# Minibinder variants against a bacterial cytochrome c domain-containing protein

Target sequence: MFRLSARYAFLASSALWLQPSMAAADDTQIARGEYLVTIGGCNDCHTPGYFFGKPDTSRFLGGSDVGFEIPGQGVFVGRNITPDKETGIGGWTREEIVTALQTGQRPDGRVLAPIMPWHAFAQLTEEDVTSIAVFLQSLKPVSNHVPGPFKPGEKVSTFLFRILPPGETAATAPN

Starting 64-residue minibinder: NLLLAKYPNLSLNFPGEKKKLEPAIQSRKFLVSEEKKRDPSKRFRIIPTYDPKEKTGSVDVLLQ

This is the structural model for those sequences.
């Protein structure tokens, strides 16, 4: 194929030159993605121990140990978003990661709960959301099975966050 | 951490033994301290409870 006439080889080379910019930007993309993940607070909901003041850095973004209740919808536990194939997103393409961030739609057809704030991430530029996906794909895989989601009324085995109505106290009596 | 900025009234619940209450309290103090750095005018109340019959605990954070 490259041994075509010199005229055809120039055309093939031109097409290849139109694509190398994506590969050349990987280190810059990773740094941008890390910044966006940091300010977006992904570590809070996707790293075990974060809510207890001691995040487990050996399992960075390897799945939460805290579930979040959405009334009427159930309890959602932050998934393992490392590139582990069995327990994380290692089986996802970059485009599938971007689609999940922009629309909440997972490759398996489940739509992410809005506590994973895909409505806000939909406002990211294509370049920035792609940088997040590239960064996630660059992580060390963490093997960690995350429980849930849990249906309304289902027993929850994790610590559970519940969002209280303004001015509400669930327990008014002192212990 | 922006959790208390967006949802200033939260409950952290857990099943199991009363000894889990203390690390839950410390986690709530951490969240409150982070939010007070961002907005020192906010005041929060932390209310821990434990139900020994149900073997469940709760730590509520309430914006005053």

The site on this cytochrome c domain-containing protein centred on target residues F159 to L164, mostly a strand, with a loop (Y50 to G53) and the helical T169 nearby. The binder's first strand paired with the target strand through backbone hydrogen bonds, and its first helix reached the loop.

All structures and changes in binding described here were computed predictions rather than measurements. Each variant was built on and compared with the best design so far, called the reference. Residues below are the binder's unless assigned to the target.

## The paired strand and the fold around it

K20I/I47M replaced a helix lysine resting on target F159 and a second-strand isoleucine with no consistent target contact. Carrying these replacements, the binder was impaired in predicted binding relative to the reference. I20 still met target F159 and M47 gained no partner, so the contacts did not explain the loss.

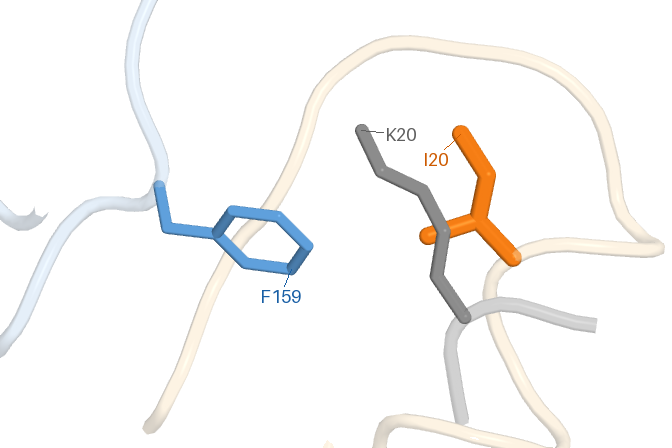
K20I beside target F159, with the old side chain gray, the new one orange and the target blue. These views use one predicted model apiece and draw its polar contacts as dashes; the description keeps to bonds found in a majority of the models.

F14K/D60Y replaced a first-strand ring lying against target F159 and a third-strand aspartate touching target L164. The pair made predicted binding much weaker. The binder could not be placed reliably, possibly because charged lysine was a poor partner for the target's ring, although D60Y may have contributed.

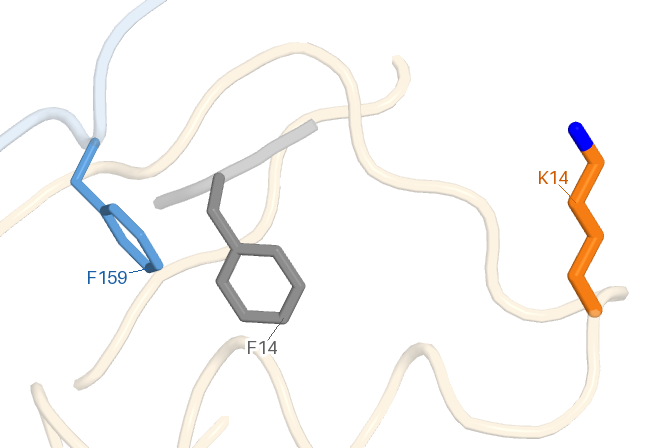
F14K overlaid on the reference pose, with target F159.

F14R/Y50T changed the same partner of target F159, plus the binder's Y50, a second-strand residue without a lasting target contact. Computationally, this variant bound very unfavorably compared with the reference. No dependable pose emerged, again suggesting that a charge could not stand in for F14, though that replacement was never tested alone.

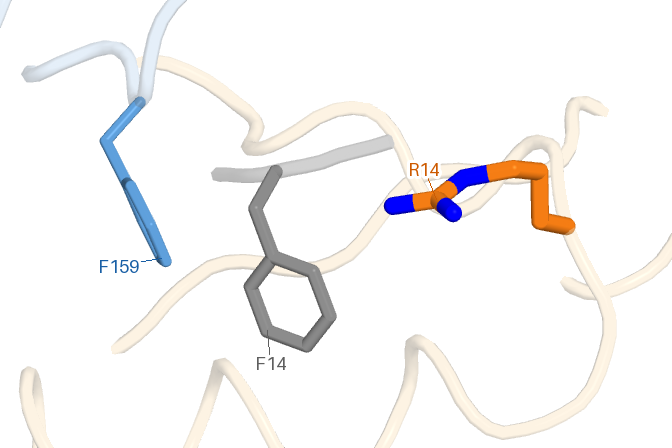
F14R overlaid on the reference pose, with target F159.

N9D/R28Y altered N9, whose backbone hydrogen-bonded to target L164, and helix residue R28, which grazed target F51. The result was a far looser predicted binder than the reference. Its position was uncertain, and either the new charge at the strand's end or the new ring could have been responsible.

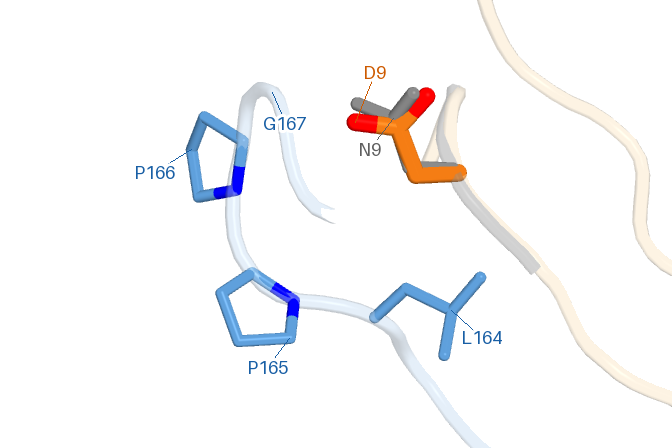
N9D on the reference pose, with target L164, P165, P166 and G167.

I47Q/Y50H changed two second-strand residues, neither in regular contact with the target. With both, the binder was severely impaired in modelled binding. It had no settled pose, and lost contacts offered no explanation; the more polar side chains may have weakened the binder's own fold.

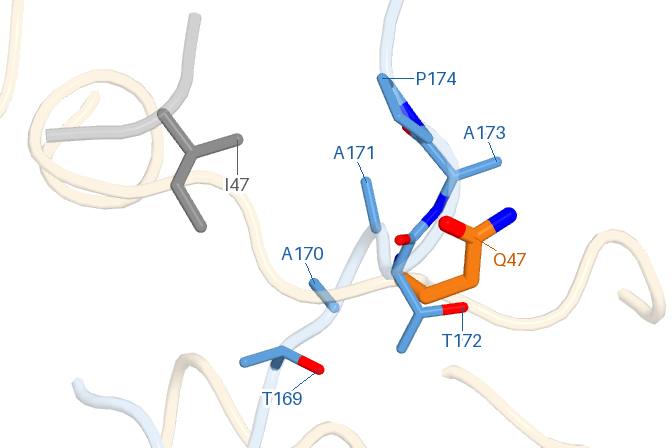
I47Q on the reference pose, with target T169 through P174.

L10F/L12H/N13H altered the first strand, where L10 brushed target R162 to L164, L12 lay against target F159 and N13 paired with the backbone of target L160. The set made predicted binding far weaker. No reliable complex formed. Polar H12 or bulky F10 might have disturbed the packing beside the paired strands.

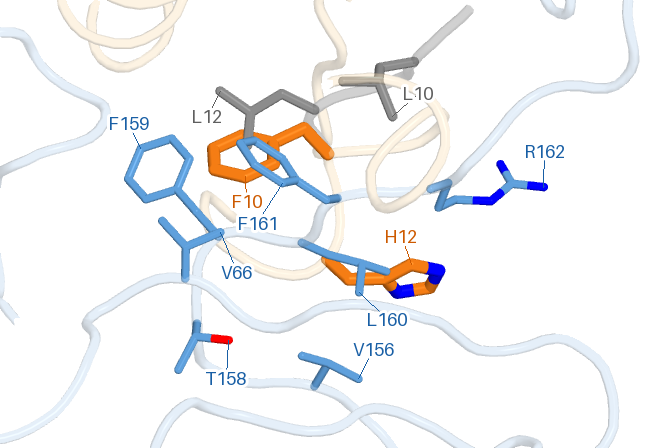
L10F/L12H on the reference pose, with target residues including F159, L160, F161 and R162.

L3M/Y7R/L12A replaced loop residues L3, touching target F51 and F161, and Y7, touching target I163, along with L12, beside target F159. Computationally, this binder compared very poorly with the reference. Its placement was unresolved, plausibly because a charge and a shortened side chain left less nonpolar surface to cover the target strand.

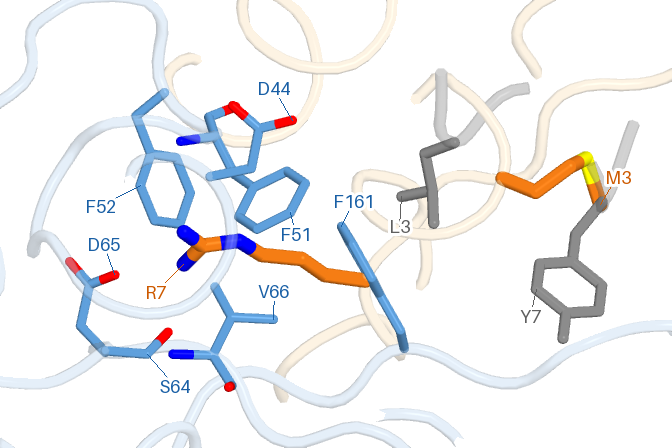
L3M/Y7R on the reference pose, with target residues including F51, F52 and F161.

Y7F/I47Y removed the hydroxyl from the ring touching target I163 and enlarged I47, which had no regular partner. The resulting binder was predicted to be about as tight as the reference and was not kept. F7 met target F161 and I163, and Y47 reached target T169. These added contacts apparently mattered little, or the two effects cancelled.

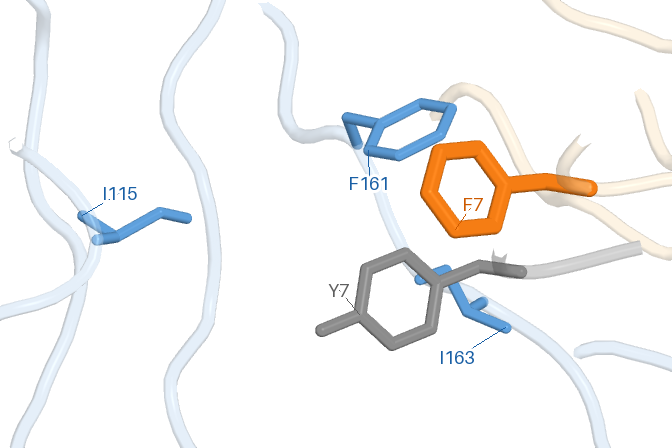
Y7F with target I115, F161 and I163.

L12K/P48F replaced the leucine against target F159 and a second-strand proline lacking a stable target contact. Carrying them, the binder was greatly impaired in predicted binding. It found no clear pose. Burying a charge among target rings was a plausible cost, though losing the proline could also have altered the fold.

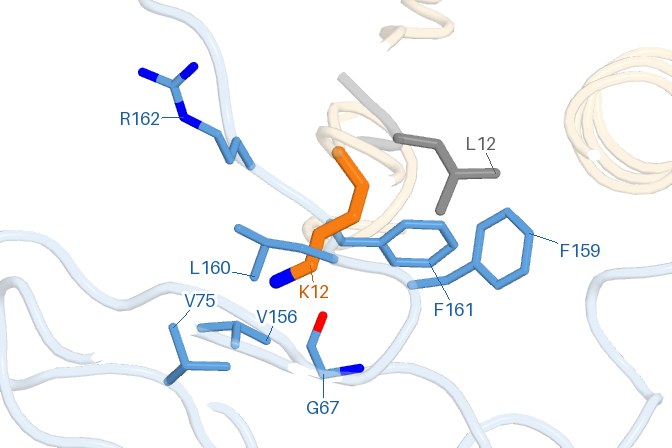
L12K on the reference pose, with target residues including F159, L160 and F161.

L10F/F14V enlarged the leucine skimming target R162 to L164 and shrank the residue on target F159. This made modelled binding much weaker. The complex was poorly defined. Since both positions stayed nonpolar, size and shape probably mattered at one or both.

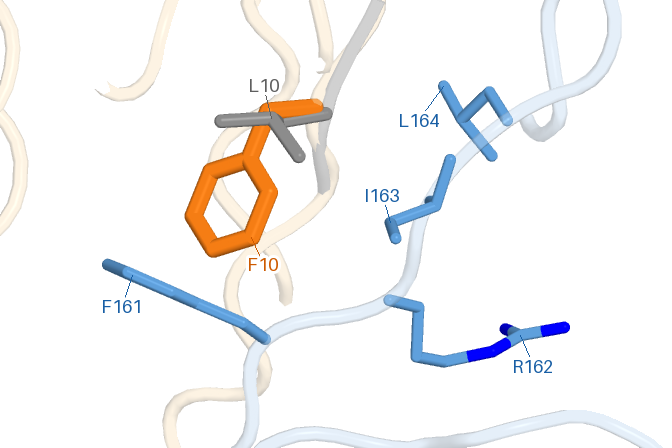
L10F on the reference pose, with target F161, R162, I163 and L164.

Y7F/N13E/K18E changed the ring on target I163, the asparagine paired with target L160 and a helix lysine with no consistent partner. Computationally, the variant bound favorably compared with the reference and took its place. E13 kept the backbone bond, touched target R162 and A170, and formed a salt bridge with that arginine. F7 stayed on target I163, E18 had no steady contact, and D60 left target L164. The new charge pair was the likeliest benefit, though it was not isolated.

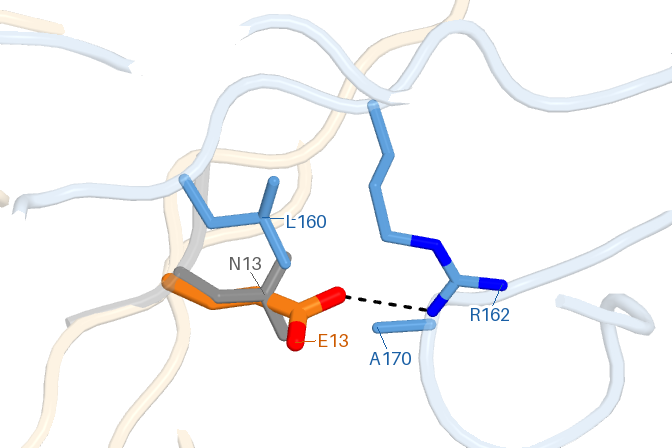
N13E with target L160, R162 and A170.

L10W/E13Y/P15I replaced L10, now against target F161, the glutamate bridged to target R162, and the proline on target S157. The outcome was a much looser predicted binder than the new reference. Its contacts could not be trusted. Tyrosine could not supply the salt bridge, and tryptophan may have crowded the strand.

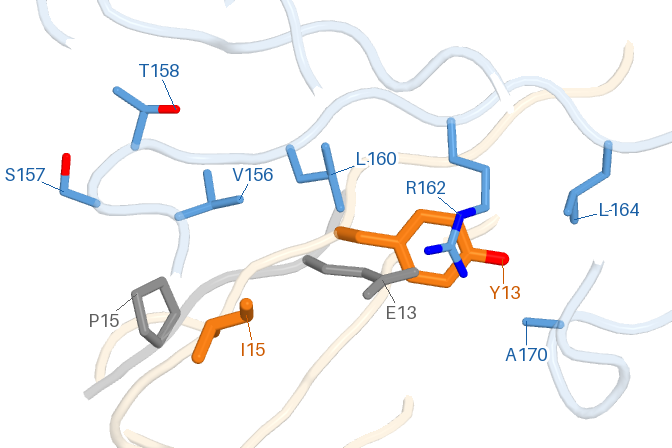
E13Y/P15I with target residues including S157, L160, R162 and A170.

## The edges of the interface

N9I/F30N changed the asparagine paired with target L164 and a helix ring lying over target G53. With these, the binder was heavily impaired in computed binding. No trustworthy placement remained. The helix may have lost its hold on the target loop, or isoleucine may have fitted the strand's end poorly.

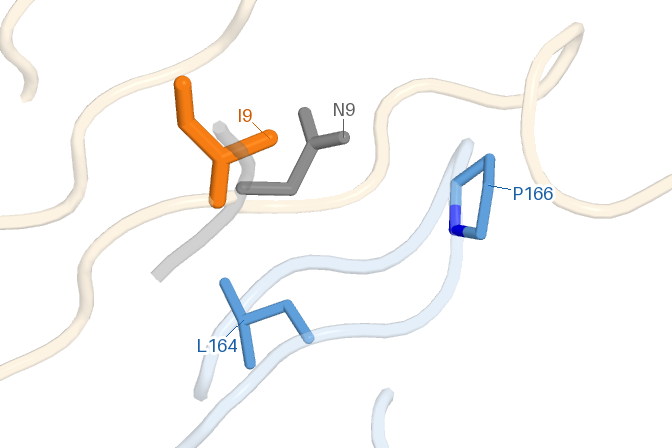
N9I on the reference pose, with target L164 and P166.

N1T/L3F altered the N-terminal loop, where N1 hydrogen-bonded to target Y50 and L3 touched target F161. The pair made predicted binding weaker. F3 reached target F68 as well as F161, but T1 only grazed target D44 and Y50, and D60 lost contact with target T169. The lost interactions may have outweighed the extra aromatic packing.

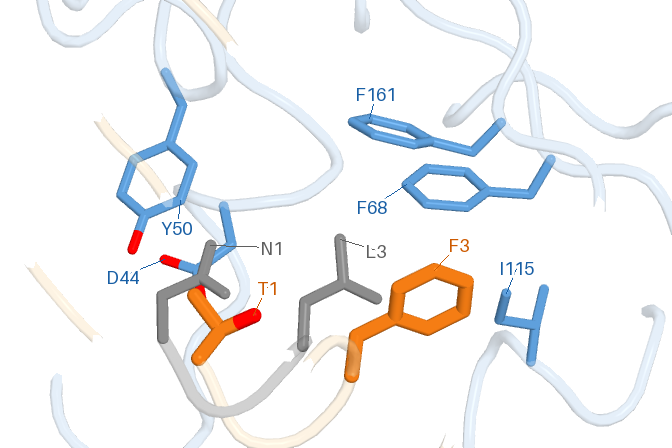
N1T/L3F, with the old binder overlaid on the new pose, beside target D44, Y50, F68, I115 and F161.

## The strands near target R162 and T169

S11P/E13Q replaced the serine paired with the backbone of target R162 and the glutamate bridged to its side chain. Computationally, this variant bound far less favorably than the reference. It lacked a credible pose. Proline has no amide hydrogen for strand pairing and glutamine has no charge, so both links to the arginine may have suffered.

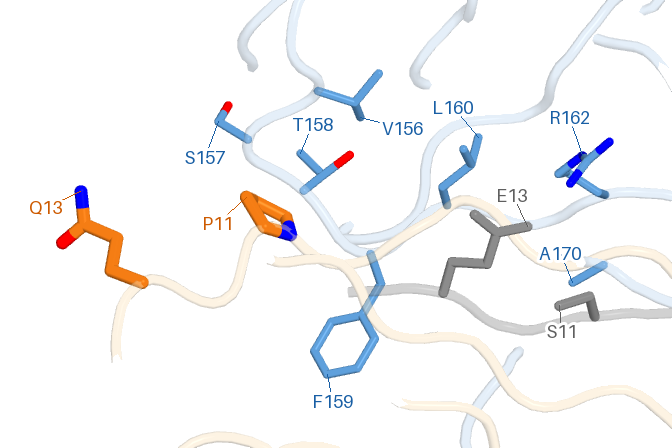
S11P/E13Q on the reference pose, with target residues including F159, L160 and R162.

R28M/T49R replaced the arginine lightly touching target F51 and a second-strand threonine without a regular partner. The result was a tighter predicted binder, which became the reference. M28 just reached target F161, R49 brushed target T169 and A170, and D60 regained target L164. Methionine may have suited the aromatic patch better than a charge, but such light contacts did not clearly explain the gain.

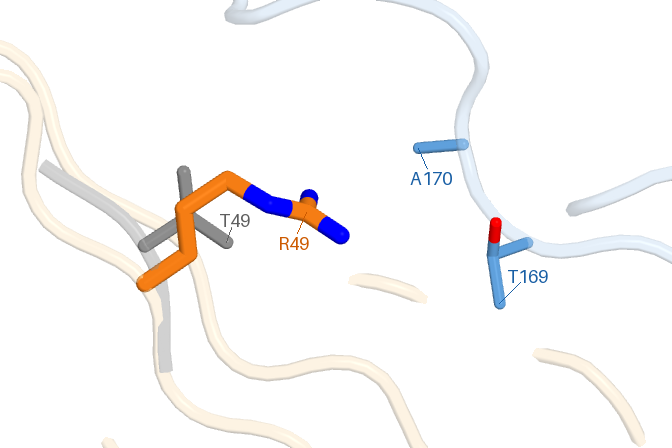
T49R with target T169 and A170.

S11Q/E13D changed S11, which paired with target R162 and touched target L164, and E13, which paired with target L160 and bridged to target R162. Carrying both, the binder was improved in predicted binding and was kept. The backbone bonds, salt bridge and contact with target L164 persisted, while N1 settled against target Y50 and L3 left target F161. The shorter acid may have held the charge pair with less flexibility, or glutamine may have covered target L164 better.

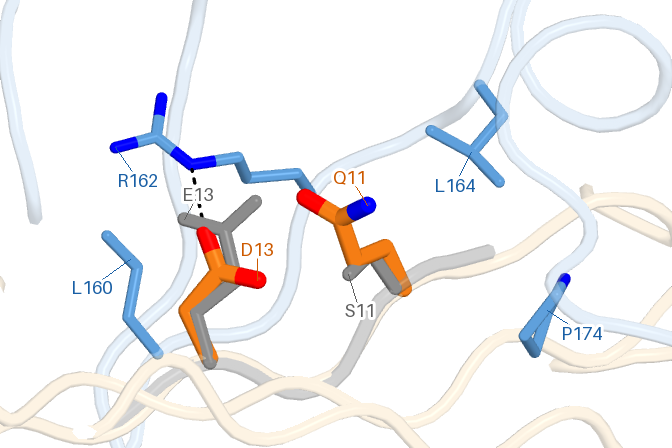
S11Q/E13D with target L160, R162, L164 and P174.

## The whole interface

The best design carried Y7F/S11Q/N13D/K18E/R28M/T49R. Its predicted binding was far better than that of the starting design, and its interface was modelled with confidence.

Final sequence: NLLLAKFPNLQLDFPGEEKKLEPAIQSMKFLVSEEKKRDPSKRFRIIPRYDPKEKTGSVDVLLQ

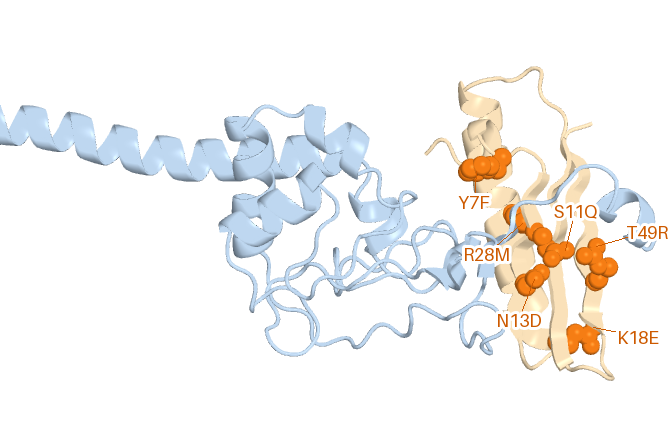
The final complex, with the target pale blue, the binder pale orange and side chains that differ from the start as orange spheres.

The predictions favored a binder strand whose positions 9, 11 and 13 paired with the backbones of target L164, R162 and L160, with neutral polar side chains at 9 and 11 and an acid at 13 facing target R162. They also favored nonpolar cover for target F159, F161 and I163, supplied by rings at 7 and 14, leucines at 10 and 12, and M28. At the target's Y50 to G53 loop, N1 and S27 provided hydrogen bonds, while P23, F30 and L31 added nonpolar packing.

The predictions disfavored variants with positive charge at 7, 12 or 14, smaller or polar residues at 12 or 14, aromatic bulk at 10, proline at 11, or replacements of N9 or the binder's Y50. Each of these came with other replacements, so the individual cautions remained inferences.